Designing a minibinder against a DUF3775 protein

A tryptophan sits on one helix of the target, a DUF3775 domain-containing protein from Rhodobacterales, with a valine and a phenylalanine on the loop that follows. A helical minibinder of 68 residues is modelled against this patch. Nothing here has been made or assayed: the structures and outcomes are all computed.

Target sequence: MTEIASNKAEQVALMAREIERAEPELRAFIADMNEDEQAELVALVWTGRGVFEAEEFEQAVETARREKTTPTEDYLLATPNLAYDIEAGLEALGIDVTAAAEDVMGR

Starting binder: GPEEQKRILDEVSEQVRVNKEMLAKKPSLDDKVEAMLDIAIHKHGAPIADDPEFKELVRQRIREVLQQ

Predicted starting complex, target first:
Amino acid sequence: MTEIASNKAEQVALMAREIERAEPELRAFIADMNEDEQAELVALVWTGRGVFEAEEFEQAVETARREKTTPTEDYLLATPNLAYDIEAGLEALGIDVTAAAEDVMGR
Amino acid sequence: GPEEQKRILDEVSEQVRVNKEMLAKKPSLDDKVEAMLDIAIHKHGAPIADDPEFKELVRQRIREVLQQ
Repeated sequence: MTEIASNKAEQVALMAREIERAEPELRAFIADMNEDEQAELVALVWTGRGVFEAEEFEQAVETARREKTTPTEDYLLATPNLAYDIEAGLEALGIDVTAAAEDVMGR
Repeated sequence: GPEEQKRILDEVSEQVRVNKEMLAKKPSLDDKVEAMLDIAIHKHGAPIADDPEFKELVRQRIREVLQQ
């Protein structure tokens, strides 16, 4: 995971835990990411779901980069377990979600 | 429409072929089908996500290609 900073992925997860309150903020946050960051975010979610294994992360990113008709924020915000999927994906990639979440909260 | 649906089904068939190696690692046909459906919904959006009948047709096409 090289384009999206892990703290951006954590911030998405934190907002998604509060989705009923945070949806407009979360939507704007995702929409403001560049295309490469958005592709990595989708790949992270797929890794968390087990669609791709952690070792296949670069393949997942390439798959997410393909041309699509739906904005990334629309796809992700329709995901019922977005926060869980992101956290599971970070864990599968060896990123400590507890320390990362505390960093975002500590700012 | 029917022309858009045919195009989507054809593209899904190709995506199954492109992802054969990843799909081979999954333990069941149902797991492979749901993985490909997730990828298809990301690519195509509302035509699949918001149409339960077409979503099932997409699943069936994925299954058919995997069983060839």

Every edit is to the binder, and each design is compared with the best one so far, called the parent. The first parent is the starting binder.

1. Problem: What do p.Lys26Ile, in the loop after the binder's first helix, and p.Ala46Asn, in its third helix, do together? Solution: The design scores far below the parent and has no reliable pose. In the parent, Lys26 lies against the target's Val51 and hydrogen-bonds to the backbone of Gly50 and Val51, while Ala46 only grazes target Thr70. An isoleucine side chain cannot make those bonds, but either edit could be responsible.

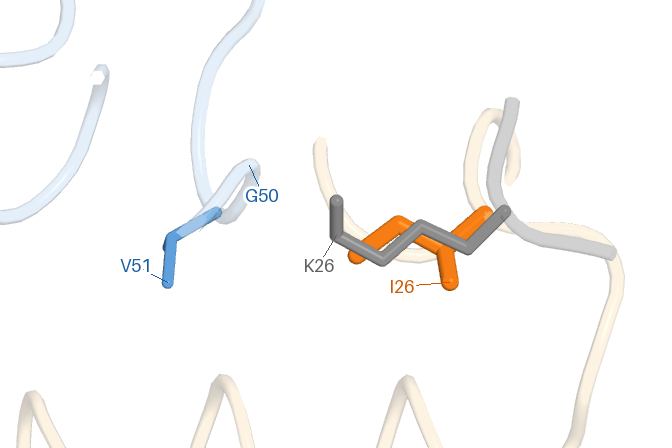
The p.Lys26Ile edit near target Gly50 and Val51, with the old side chain gray, the new one orange and target residues blue. In every panel, a dashed line is a polar contact in that particular model; some don't hold up in repeat predictions, and the text doesn't count them.

2. Problem: How does p.Lys25Ile, at the end of the first helix, fare? Solution: It scores below the parent. Lys25 packs against the target's Glu56 and forms a salt bridge with it, whereas isoleucine hardly reaches it. Binder Gln15 gains a hydrogen bond to target Glu67, which apparently does not make up for the lost charge pair.

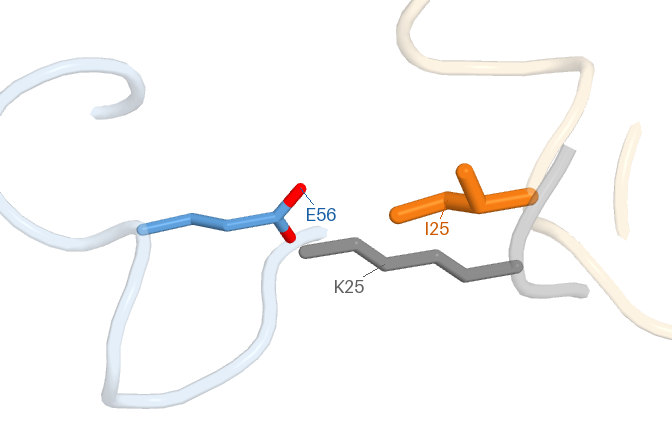
The p.Lys25Ile edit beside target Glu56.

3. Problem: What comes of pairing p.Ile39Leu with p.His42Val in the second helix? Solution: The pair lands far below the parent. Leu39 keeps the target's Trp46, Phe52 and Thr63 but loses Val51. The smaller valine at 42 keeps target Trp46, Lys68 and Tyr75 and adds backbone hydrogen bonds with Thr70, but gives up Val42 and Ala64. Thinner nonpolar packing is a likely cause, though the edits cannot be judged separately.

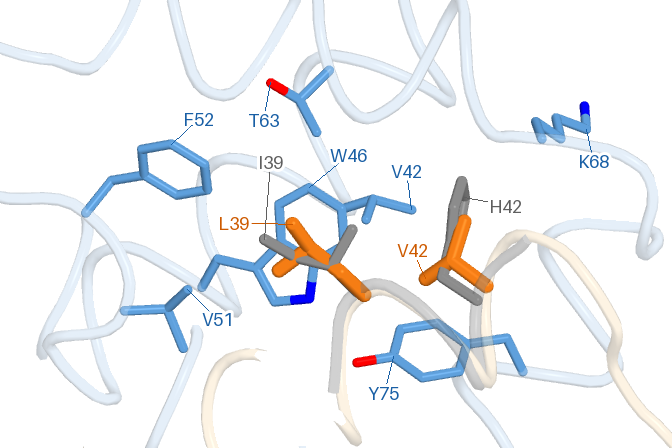
The p.Ile39Leu and p.His42Val edits among target Val42, Trp46, Val51, Phe52, Thr63, Lys68 and Tyr75.

4. Problem: What is the effect of p.Met22Glu in the first helix? Solution: This design scores far below the parent, and its placement on the target is uncertain. Met22 rests on the target's Phe52 and Glu56. Glutamate would put a negative charge against an aromatic ring and beside another acid, probably a poor fit on both sides.

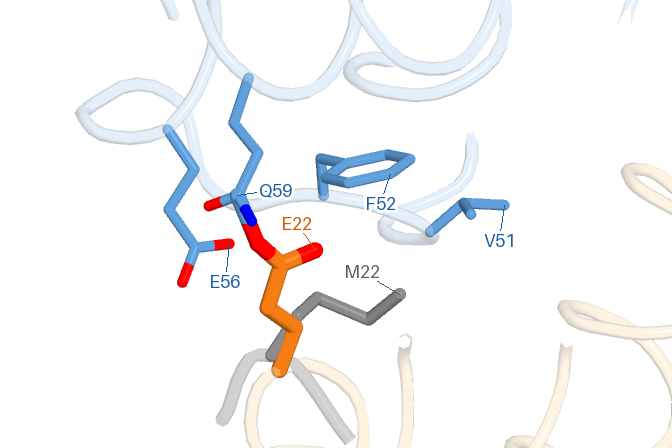
The p.Met22Glu edit with target Val51, Phe52, Glu56 and Gln59.

5. Problem: Where do p.Gln15Met, in the first helix, and p.Ala46Leu leave the design? Solution: They put it far below the parent. Gln15 packs on the target's Arg66, while methionine leans on Glu67 instead, and Leu46 finds no lasting partner. Binder Ile39 and His42 also pick up contacts with target Glu67. These additions do not explain the drop, and this design alone cannot assign it to either edit.

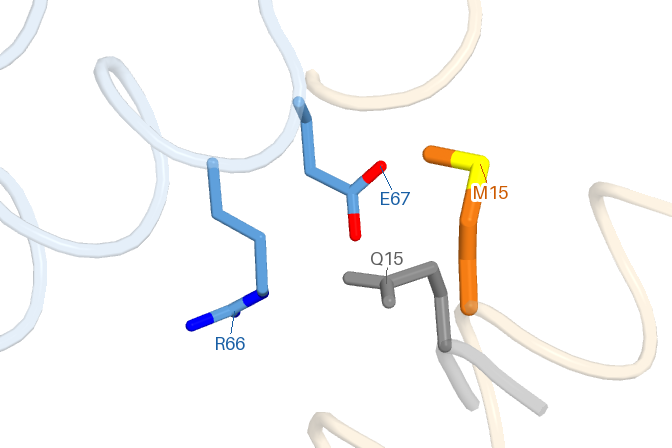
The p.Gln15Met edit near target Arg66 and Glu67.

6. Problem: What happens with p.Gln15Lys? Solution: The result is far below the parent. Lysine leaves the target's Arg66 to pack on Glu67 and form a salt bridge with it. That looks attractive, so the contacts give no clear explanation, although a positive charge so near Arg66 may carry a cost.

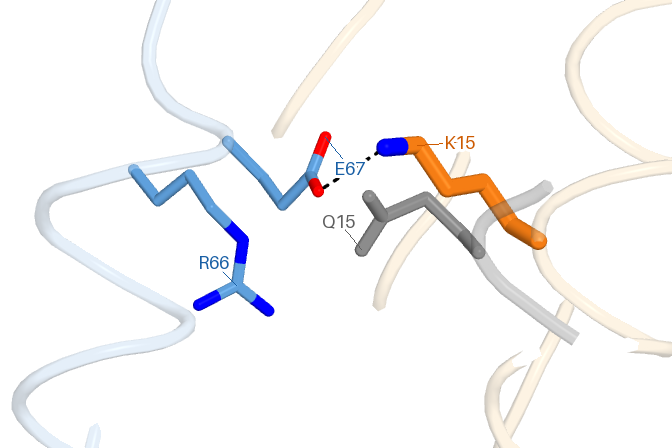
The p.Gln15Lys edit near target Arg66 and Glu67.

7. Problem: How does p.Gln15Met do alone? Solution: It scores below the parent. Methionine again trades the target's Arg66 for Glu67, where binder Ile39 gains packing and His42 a hydrogen bond to the backbone. Glutamine's neutral amide may simply suit this charged patch better. The fall is smaller than in design 5, suggesting that p.Ala46Leu adds its own penalty there.

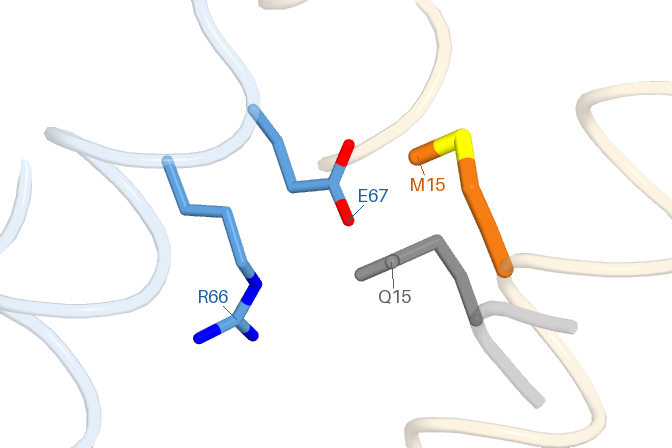
The p.Gln15Met edit with target Arg66 and Glu67.

8. Problem: What does p.Ile39Gln change? Solution: The design drops far below the parent, with no dependable binding pose. Ile39 nestles among the target's Trp46, Val51, Phe52 and Thr63. A polar amide would probably have to shed water in this largely nonpolar spot while gaining few hydrogen bonds in return.

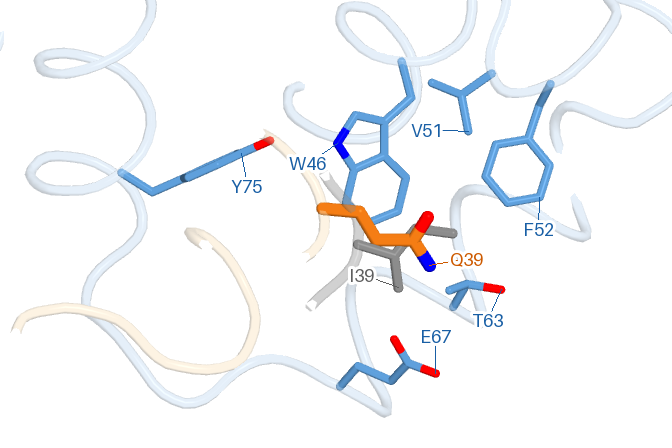
The p.Ile39Gln edit among target Trp46, Val51, Phe52, Thr63, Glu67 and Tyr75.

9. Problem: What follows from p.Asn19Leu in the first helix? Solution: It scores above the parent and takes its place. Asn19 hydrogen-bonds to the target's Gln59, and leucine packs against that residue instead. Binder Asp38 gains a hydrogen bond to target Tyr75, while Lys25 loses its packing on Glu56 but keeps the salt bridge. Leucine favors helices more than asparagine does, which may help alongside the new packing.

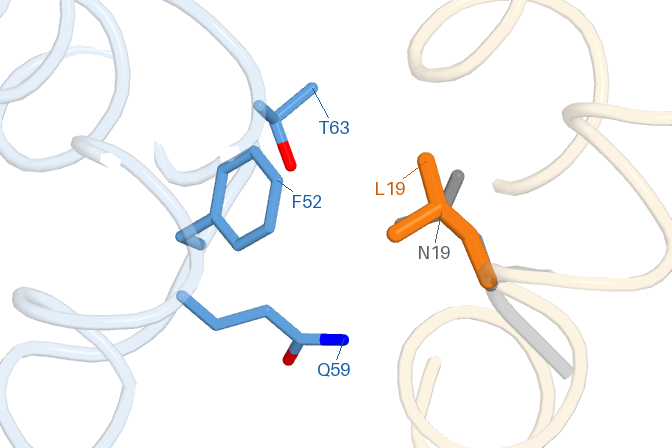
The p.Asn19Leu edit near target Phe52, Gln59 and Thr63.

10. Problem: How does p.Leu19Ile compare? Solution: It falls far below the new parent. Leu19 reaches the target's Gln59, but isoleucine holds no consistent contact. Binder Asp38 loses its bond to target Tyr75 and packs on Val51. Isoleucine branches closer to the backbone than leucine, so shape seems to matter here beyond being nonpolar.

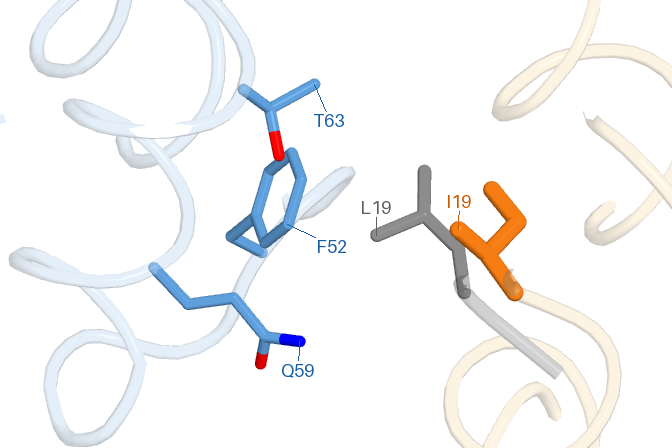
The p.Leu19Ile edit near target Phe52, Gln59 and Thr63.

11. Problem: What happens when p.Lys25His is combined with p.Ala35Val in the second helix? Solution: The combination scores far below the parent and cannot be placed with confidence. Histidine is shorter than lysine and mostly neutral, a poor substitute in the salt bridge to the target's Glu56. Ala35 just brushes target Val51, where valine might crowd the loop. Either or both could account for the result.

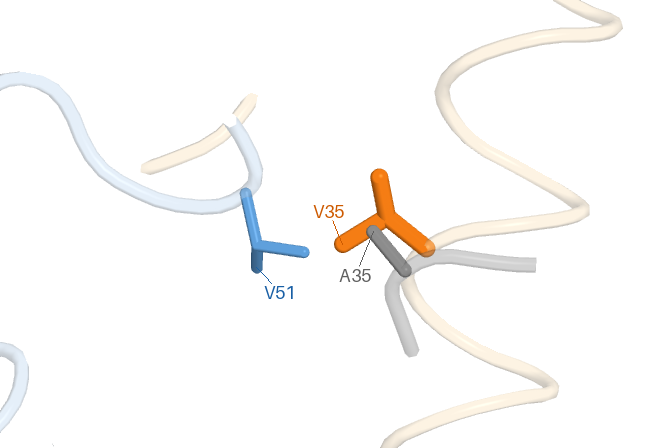
The p.Ala35Val edit beside target Val51.

12. Problem: How does the design respond to p.Ile39Thr? Solution: It ends up far below the parent, without a trustworthy pose. Threonine branches like isoleucine but is smaller and brings a hydroxyl to where Ile39 meets the target's Trp46, Val51 and Phe52. Together with the glutamine result, this suggests that the position needs nonpolar bulk.

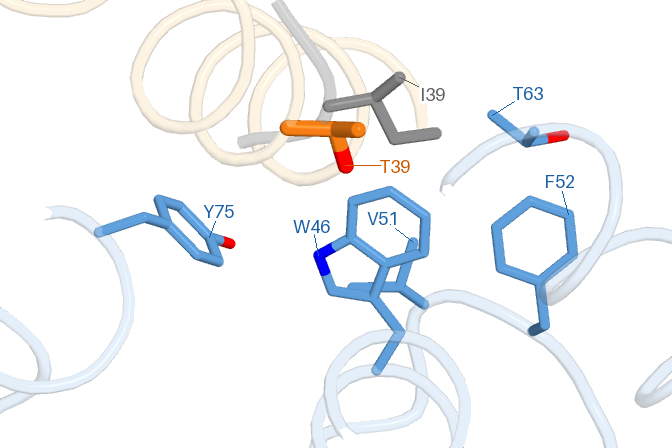
The p.Ile39Thr variant laid onto the parent's pose, with target Trp46, Val51, Phe52, Thr63 and Tyr75.

13. Problem: What do p.Lys26Gly and p.His42Ile do as a pair? Solution: They score far below the parent, and the pose is uncertain. Glycine removes the side chain that bonds to the backbone of the target's Gly50 and Val51. Isoleucine replaces the flat ring lodged among target Val42, Trp46, Ala64, Lys68 and Tyr75. Both losses could matter, and their shares are unknown.

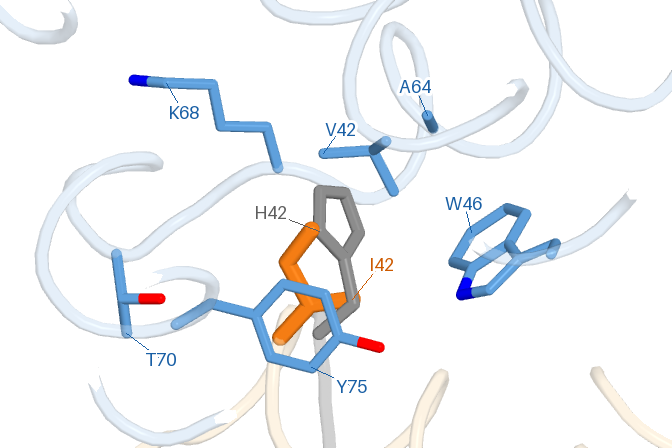
The p.His42Ile edit among target Val42, Trp46, Ala64, Lys68, Thr70 and Tyr75.

14. Problem: What is the result of p.Lys26Met? Solution: This design sits far below the parent. Methionine is nearly as long as lysine but lacks its amino group, and it only skims the target's Gly50 and Val51. Binder Leu19, Asp38 and Ile39 lose packing on target Gln59, Arg49 and Val51 respectively, though binder Lys43 gains packing on Glu67. The hydrogen bonds from Lys26 appear to steady the wider interface.

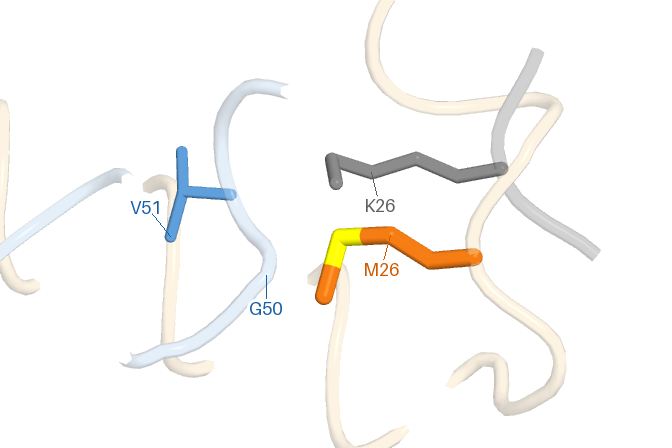
The p.Lys26Met edit beside target Gly50 and Val51.

15. Problem: Where does p.His42Phe lead? Solution: The design scores above the parent and is carried forward. Phenylalanine keeps histidine's packing on the target's Val42, Trp46, Ala64, Lys68 and Tyr75 and adds Glu67, so a larger, less polar ring probably fills the pocket better. Binder Gln15 now packs on and hydrogen-bonds to target Glu67, and Asp38 packs on Val51. In exchange, Leu19 leaves target Gln59, Asp38 loses its bond to Tyr75, and Lys43 loses a backbone-to-backbone bond with Thr69.

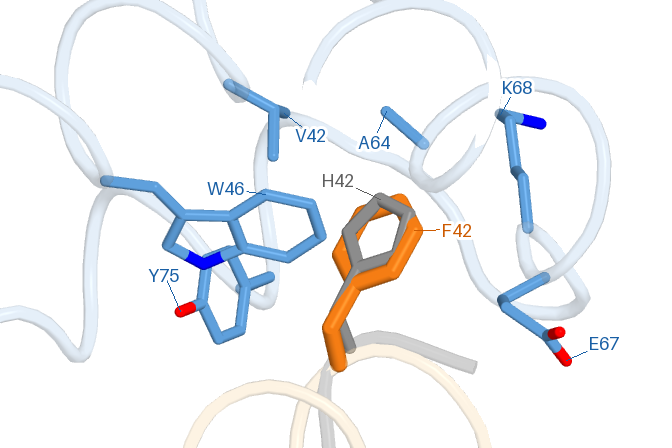
The p.His42Phe edit among target Val42, Trp46, Ala64, Glu67, Lys68 and Tyr75.

16. Problem: What about p.His44Phe, at the end of the second helix? Solution: It scores about level with the parent, which is retained. His44 has no persistent target contact in this parent, and phenylalanine only grazes the target's Thr70, while binder Ile39 loses its packing on Thr63. A ring here seems to have little to rest on.

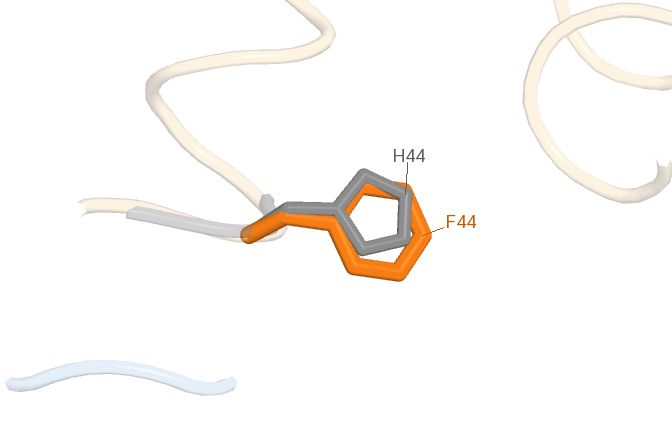
The p.His44Phe edit, with no target residue near enough to be drawn.

17. Problem: How do p.Val18Asn, in the first helix, and p.Ala49Arg, in the third, fare together? Solution: The pair scores above the parent and replaces it. Val18 only brushes the target's Arg66, and asparagine makes no stable contact. Ala49 has no regular partner, but the long arginine reaches target Ala78. That packing may help, as may swapping a little-used nonpolar group for a polar one, but neither edit is tested alone.

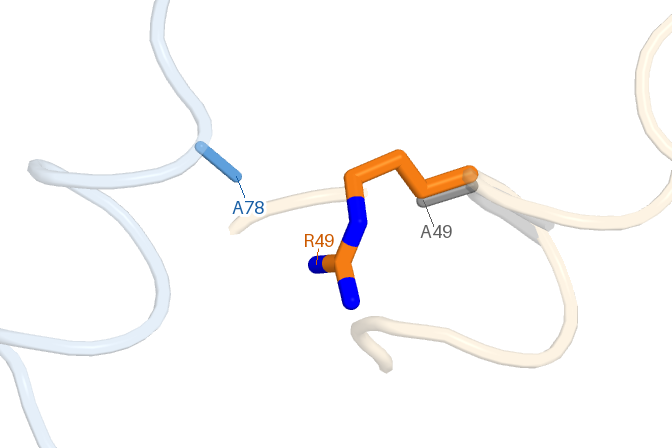
The p.Ala49Arg edit beside target Ala78.

18. Problem: What does p.Phe42His do in this setting? Solution: It scores far below the parent. Histidine still packs on the target's Val42, Trp46, Ala64, Lys68 and Tyr75, and its backbone bonds to Thr70. However, it loses target Glu67, and so does the hydrogen bond from binder Gln15. This mirrors design 15 and supports a preference for the larger, nonpolar ring.

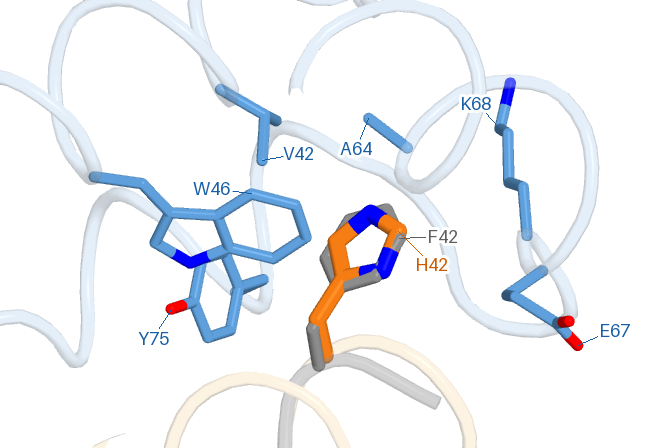
The p.Phe42His edit among target Val42, Trp46, Ala64, Glu67, Lys68 and Tyr75.

The best design overall is design 17, carrying p.Val18Asn, p.Asn19Leu, p.His42Phe and p.Ala49Arg. It scores far above the starting binder, and its interface is predicted with confidence.

Final binder: GPEEQKRILDEVSEQVRNLKEMLAKKPSLDDKVEAMLDIAIFKHGAPIRDDPEFKELVRQRIREVLQQ

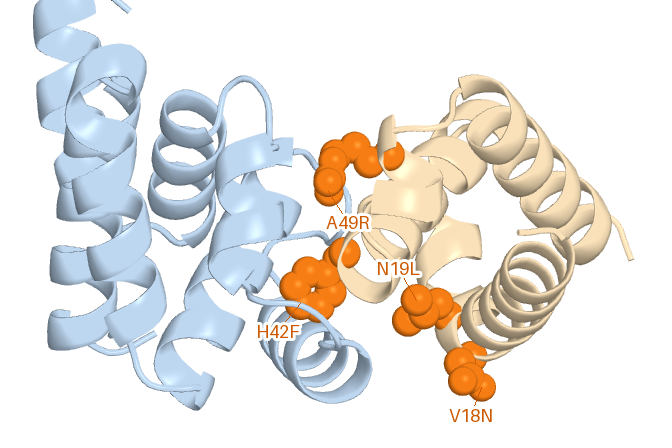
The whole final complex, with the target pale blue, the binder pale orange and the side chains that differ from the start as orange spheres.

So what does this target want? The predictions favor a nonpolar core around its Trp46, with binder Phe42 in the pocket by target Val42, Ala64 and Tyr75, and binder Ile39 against target Val51 and Phe52. Binder Met22 also covers Phe52, and Ile41 rests on Tyr75. Position 19 does best with leucine, which in the final model packs on target Thr63.

Around that core, the predictions favor specific polar partners: binder Lys26 for the backbone of the target's Gly50 and Val51, Lys25 for Glu56, and a neutral Gln15 for Glu67. The final model also has salt bridges from binder Asp38 to target Arg49 and from binder Lys43 to target Glu67, though neither binder position is varied. The binder's Asn18 and Arg49 are supported only as a pair.

The changes to avoid, on these predictions, are polar side chains at binder position 39, an acid at 22, isoleucine at 19, lysine or methionine at 15, a return to histidine at 42, and nonpolar replacements for the lysines at 25 and 26.